An arginine at the very C-terminus of the target, a Cupin type-2 domain-containing protein, lies against both the framework and CDR3 of a 123-residue nanobody. The structures described here are computed, and each outcome rests on a prediction of the interface rather than on a measured affinity.

Target sequence: MAVIKAADAPRFELPGIEFTGLAAPSRGSGGLCTWRISVAPGVDSAPHTLDEDEVFMVTAGALRVTPDGEELSAGDAVVVLAGDPIAVRNAGSEPATAYIAIRAGFTPKMADGTAVDTPPWAR

Starting binder: EVQLLESGGGEVQPGGSLRLSCAASGFTLSKYNNGWYRQAPGKQREWVSTITYSGRTDYAESVKGRFTISRDNAKNTLYLQMSSLRAEDTAVYYCATDKWEGLKPADPFETYWGQGTLVTVKP

Folding the sequences together gives this model.
Amino acid sequence: MAVIKAADAPRFELPGIEFTGLAAPSRGSGGLCTWRISVAPGVDSAPHTLDEDEVFMVTAGALRVTPDGEELSAGDAVVVLAGDPIAVRNAGSEPATAYIAIRAGFTPKMADGTAVDTPPWAR
Amino acid sequence: EVQLLESGGGEVQPGGSLRLSCAASGFTLSKYNNGWYRQAPGKQREWVSTITYSGRTDYAESVKGRFTISRDNAKNTLYLQMSSLRAEDTAVYYCATDKWEGLKPADPFETYWGQGTLVTVKP
């Protein structure tokens, strides 16, 4: 059993997005990765894909997670299938937060098809 | 060429201290998130500590209060100050840098790892 307390979890930053790494192989989870994101107003990321299904569970604010997707609000969830584009957008005026779940060992791919390493919050 | 080179490992008595260094060349360490990981024989790689590009630090519960991550930007070097060492801290320690470009979606995500430096805490 591994308990990951939010106060002790590693945090990672990109401009406008904060990640809190929860379950991951380097933190005692062999099968699942989870993390939390906080997305600042005005963020509109470019699309990428993953080779595993990814679940977003929105907990605050409003967030679009696919390029042409429906805007989600607190309590909503979406499954983005392997190979389908992910692009995070917060068009609101408040931070949006979500939890994410995906199988461990997933590989992101850029729009040009280039595979890259598992992100640090999920390794 | 991008390189990370760890040093400072060795044998130490229980309760002792060591400082690990990770010298970066070919890129600017402080533009990215950096971290320390460790792997004991027969075990999965374990997260130890992270410092974000903005300087925020986080620690695994097992090392909190005993280890300190820091970065010297003038020397382009990441450090792990370890104190109150215990037998369970015996492992190969690796530094990692995650070259993420903020909201520039076309750039590949890459993780650079050092070769590792062995820390042995004597019985």

Numbering runs sequentially along each chain and follows no antibody scheme. In the starting model, that arginine, target R123, meets binder Y37, D98, T111 and W113. CDR2 lies along the target strand carrying R11, F12 and E13, while CDR3 reaches target L14, V116 and P120. Each step applies script-chosen mutations to the template, the best binder so far.

In step 1, T111->Y in CDR3 likely makes the nanobody a far looser binder than the template. Binder T111 rests against target R123 and hydrogen-bonds to it, whereas the tyrosine variant cannot be placed with confidence. The ring is probably too large for this spot and holds its hydroxyl too far out. The template is unchanged.

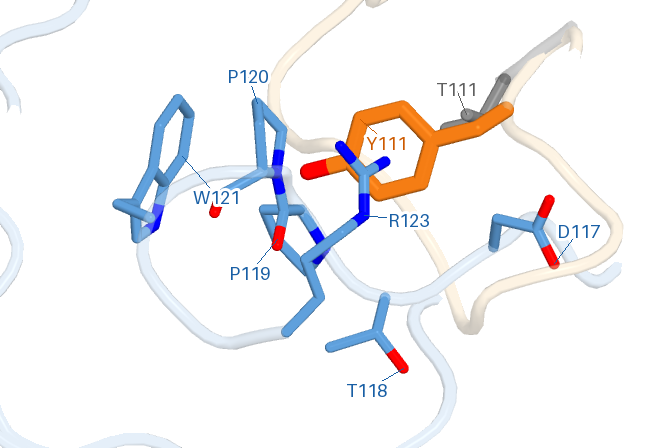
T111->Y laid onto the template's pose near target D117, P120 and R123, with the old side chain gray, the new one orange and target residues blue. Each close-up shows one of several predicted models, with close polar atoms joined by dashes; the description keeps to bonds found in a majority of the models.

In step 2, the variant with P105->N and A106->F in CDR3 shows better predicted binding. The original proline and alanine only graze target A46 and M110, respectively. Binder N105 finds no consistent partner, but F106 settles against target I17, F19, S45, H48 and V88. Burying a ring in this largely hydrophobic patch plausibly explains the gain, although neither mutation is tested alone. Both are carried forward.

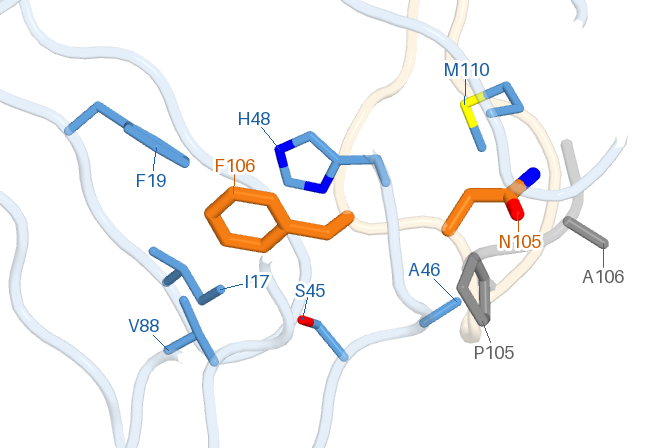
P105->N and A106->F near target I17, F19 and H48, with the old binder laid onto the new pose.

If W100->F is applied to CDR3, as in step 3, binding is expected to fall sharply. Binder W100 covers target L14 and P15, and no reliable binding mode emerges with phenylalanine. In this version of the loop, the broader nonpolar face of tryptophan appears necessary. The template keeps W100.

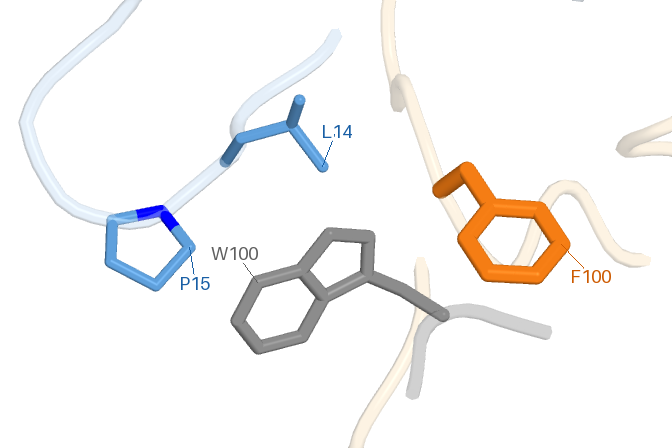
W100->F laid onto the template's pose beside target L14 and P15.

If T52->A and R56->N go ahead in CDR2, as in step 4, the template is predicted to remain much the better binder. Binder T52 hydrogen-bonds to target E13, and binder R56 forms a salt bridge with target E18 while lying against the like-charged R11. The variant has no dependable pose and is discarded. Loss of the hydroxyl, the positive charge or both could be responsible.

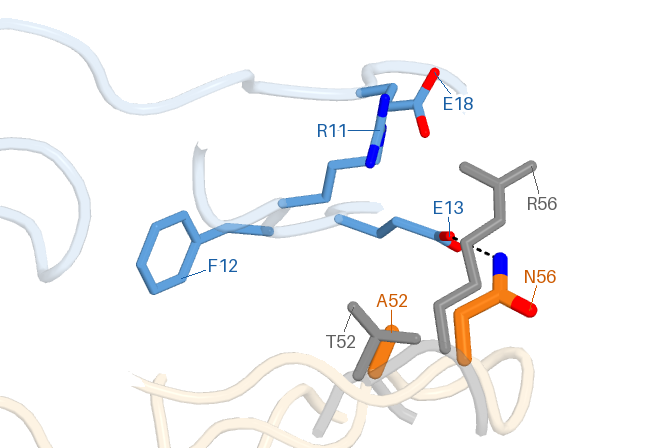
T52->A and R56->N beside target R11, F12, E13 and E18.

Carrying T52->H in CDR2 and E110->R in CDR3, the binder of step 5 is predicted to bind far worse than the template. Histidine removes the hydroxyl that bonds to target E13, while arginine reverses the charge at a position with no persistent target contact. The complex is too uncertain to apportion the loss, and neither mutation is kept.

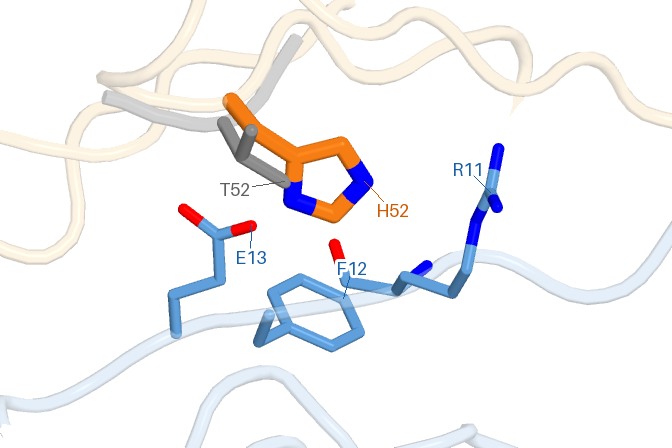
T52->H laid onto the template's pose beside target R11, F12 and E13.

Step 6 gives the mutant R56->E, F106->E; predicted target binding is greatly diminished. In the template, binder R56 pairs with target E18 and binder F106 lies on target I17 and F19, but the variant finds no convincing placement. An acid facing another acid and a charge in a nonpolar patch are both plausible penalties. The template stands.

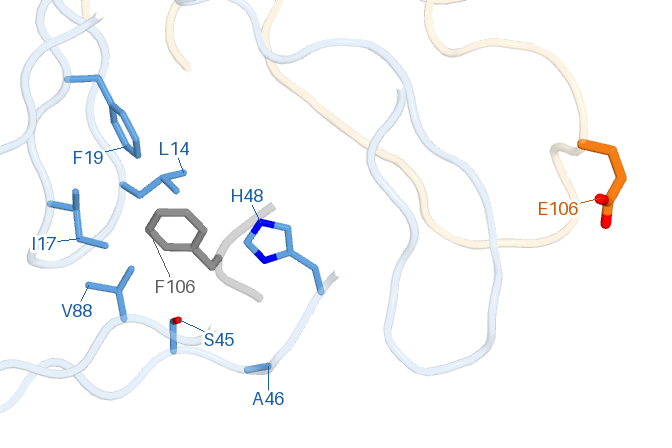
F106->E laid onto the template's pose among target I17, F19, H48 and V88.

In step 7, T111->H likely makes the binder much looser than the template. The threonine's hydrogen bond to target R123 has no identifiable replacement, since the variant's position is unresolved. Histidine can form hydrogen bonds, as tyrosine can, so polarity alone seems insufficient and small size probably matters too. T111 stays.

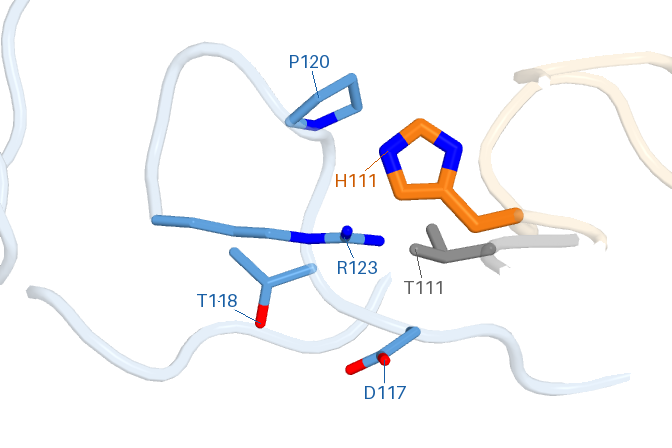
T111->H beside target D117, T118, P120 and R123.

In step 8, the T52->H variant shows far poorer predicted binding. Where binder T52 sits snugly against target E13, histidine yields no trustworthy complex, so this mutation suffices for a loss like that of step 5. A short hydroxyl side chain seems to suit the close approach of CDR2 to the strand, and it is retained.

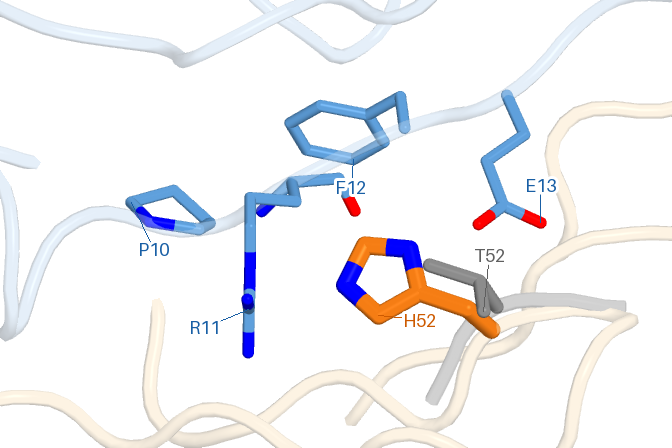
T52->H laid onto the template's pose beside target P10, R11, F12 and E13.

If D98->T and F106->M are applied to CDR3, as in step 9, computed binding drops steeply. Binder D98 touches target P120 and forms a salt bridge with R123, which neutral threonine cannot do. Methionine stays hydrophobic but lacks the flat ring that meets target I17 and F19. The variant lacks a firm pose, either change may be at fault, and both are dropped.

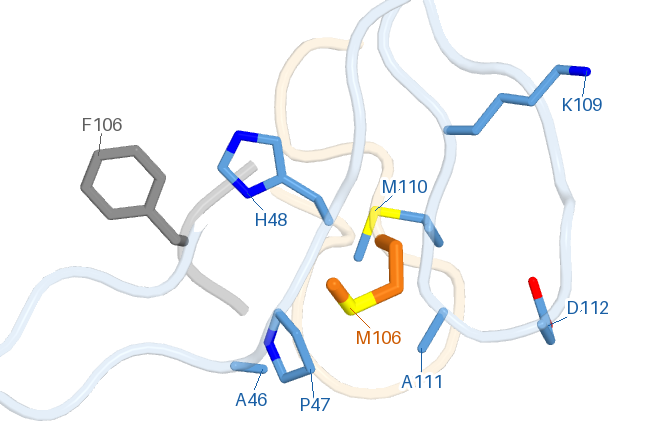
F106->M laid onto the template's pose near target A46, H48 and M110.

If D107->E and F109->W go ahead in CDR3, as in step 10, the template is predicted to be outperformed. Binder D107 rests on target M110, which E107 only brushes. The ring at binder position 109 shifts from target L14, P120 and W121 to target P108, V116 and P119, and binder T57 loses a backbone hydrogen bond to target R11. The larger ring may cover this proline-rich surface better, though the two mutations are not separated. Both enter the template.

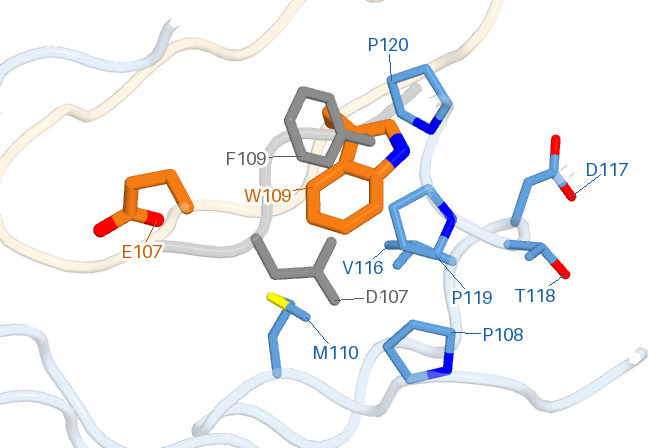
D107->E and F109->W beside target P108, M110, V116 and P119.

Carrying W100->F, the binder of step 11 is predicted to bind about like the template. Binder F100 keeps target L14 but lets go of P15. Binder L103 gains contacts with target L14 and I17 and a backbone hydrogen bond with A46, while binder F106 leaves target F19. The contrast with step 3 suggests that the altered loop can compensate for a smaller ring. The template nevertheless keeps W100.

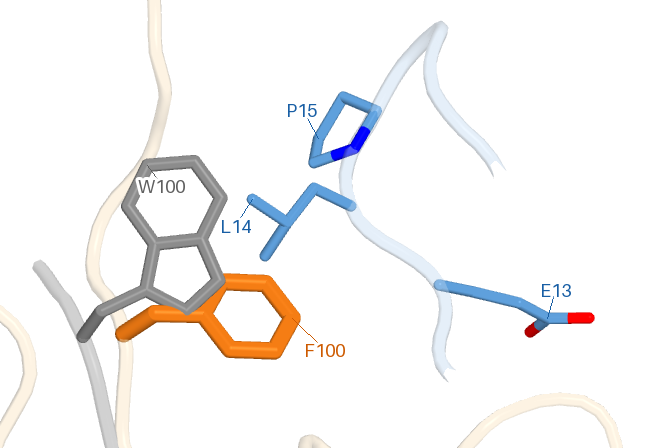
W100->F beside target E13, L14 and P15.

Step 12 gives the CDR2 mutant Y59->H; predicted target binding is enhanced. Tyrosine and histidine alike make only glancing contact with target D8, so the contacts do not explain the gain. H59 is carried forward.

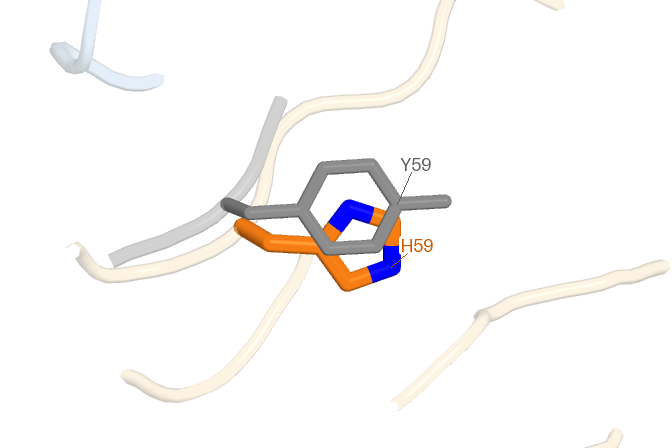
Y59->H, with no target residue close enough to be drawn.

In step 13, L103->T with T111->R likely makes a far looser binder than the template. Binder L103 has no regular partner, whereas T111 now hydrogen-bonds to target R123 and also has a backbone hydrogen bond with D117. The variant cannot be positioned reliably. A long cation beside target R123 is the likelier cause, although L103->T may contribute. Neither is adopted.

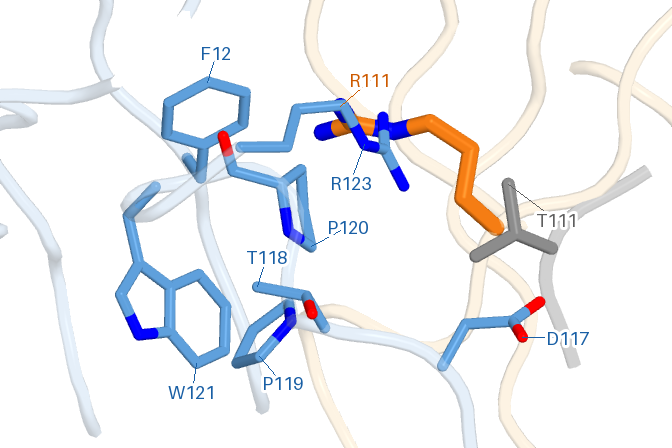
T111->R laid onto the template's pose near target D117, P120 and R123.

In step 14, the variant with N105->P and T111->L shows much poorer modelled binding. By now binder N105 touches target I17 and hydrogen-bonds to the backbone of P15. Proline cannot donate that bond, and leucine has no hydroxyl for target R123. Either loss could account for the absence of a well-defined complex, and the template is unchanged.

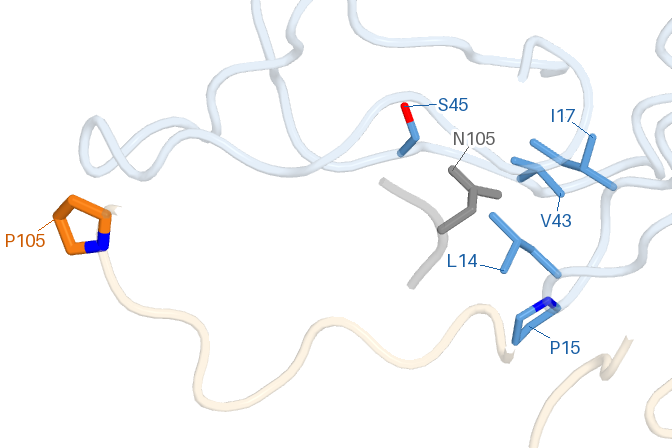
N105->P laid onto the template's pose near target L14, P15 and I17.

If W100->F and T111->L are applied, as in step 15, binding is expected to go far down. Binder W100 lies on target L14 and P15 and binder T111 links target D117 and R123, but the variant adopts no credible pose. Because W100->F is tolerated on a nearly identical template in step 11, suspicion falls mainly on leucine, though it is never tested alone. Both are set aside.

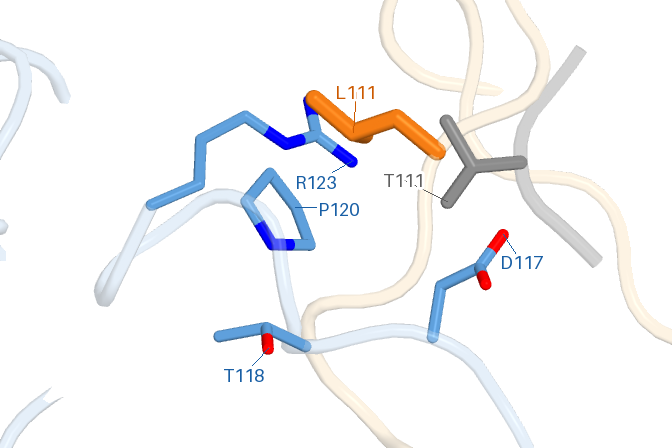
T111->L laid onto the template's pose near target D117, P120 and R123.

If P108->F goes ahead in CDR3, as in step 16, the template is predicted to be surpassed. The binder's proline lies on target M110, whereas the phenylalanine merely skims D112. Binder K104 gains a salt bridge with target D44 and contacts with S45 and A46. Binder Y37 loses its hydrogen bond to target R123, binder T111 its backbone bond to target D117, and binder W109 its contact with target P108. The benefit may come from freeing the loop to resettle more than from the new ring. F108 joins the template.

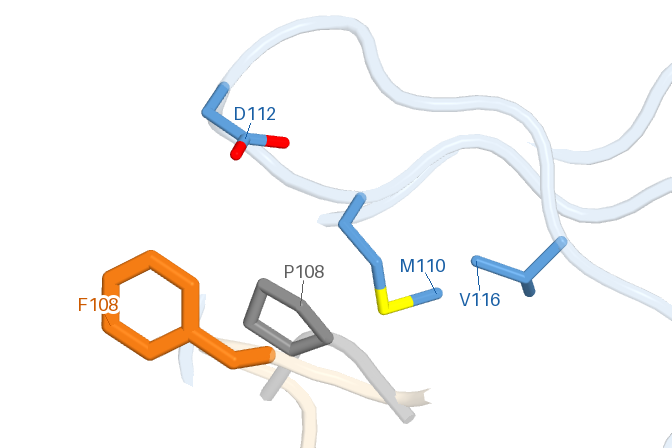
Binder P108->F near target M110, D112 and V116.

Carrying D98->Y and K104->R, the binder of step 17 is predicted to bind far worse than the template. Binder Y98 touches target F12 and P120 but forms no salt bridge with R123, and binder R104 scarcely reaches target D44, S45 and A46. Smaller contacts shift too, with binder Y37 leaving target R123 and binder T111 leaning on it instead of D117. The lost charge pairing probably dominates, though the share of each mutation is unknown. The template is retained.

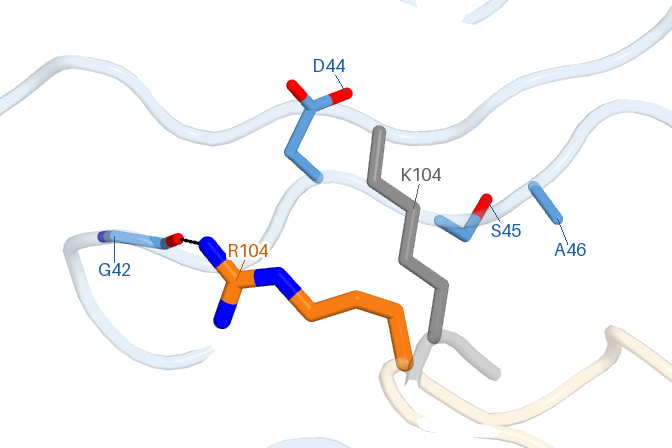
K104->R beside target D44, S45 and A46.

The best design overall is the template from step 16, which carries Y59->H, P105->N, A106->F, D107->E, P108->F and F109->W. It is predicted to bind far better than the starting binder, and its interface is modelled with confidence.

Final binder: EVQLLESGGGEVQPGGSLRLSCAASGFTLSKYNNGWYRQAPGKQREWVSTITYSGRTDHAESVKGRFTISRDNAKNTLYLQMSSLRAEDTAVYYCATDKWEGLKNFEFWETYWGQGTLVTVKP

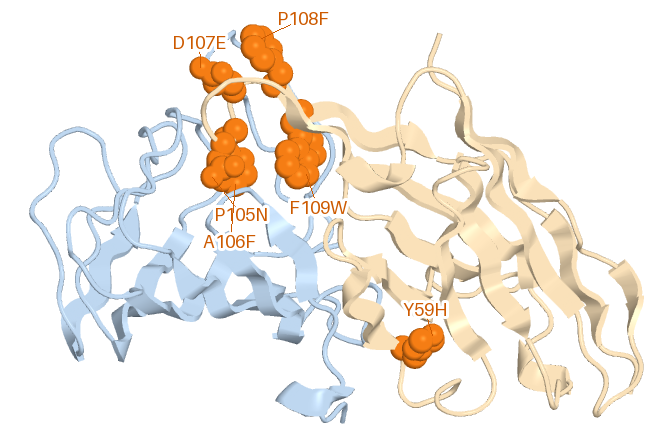
The whole final complex, with the target pale blue, the binder pale orange and side chains that differ from the start as orange spheres.

The predictions favor a binder that meets target R123 with an acid at position 98 and a small hydroxyl side chain at 111, flanked by aromatic Y37 and W113. Along the target strand, they favor binder T52 against target E13, with binder R56 and D58 retained beside target R11. In CDR3, the preferred design sets aromatic rings at 100, 106 and 109 around target L14 and neighboring nonpolar surface, with phenylalanine tolerated at 100 only in some loop contexts. Binder N105 bonds to the target backbone, and binder K104 pairs with target D44. Binder H59 and F108 are also favored, despite little direct contact.

The predictions most clearly disfavor bulkier side chains at binder positions 52 and 111. On the weaker evidence of paired mutations, they also argue against removing the charge at 98, replacing R56 or K104, returning proline to 105, or exchanging the ring at 106 for a charged or flexible side chain.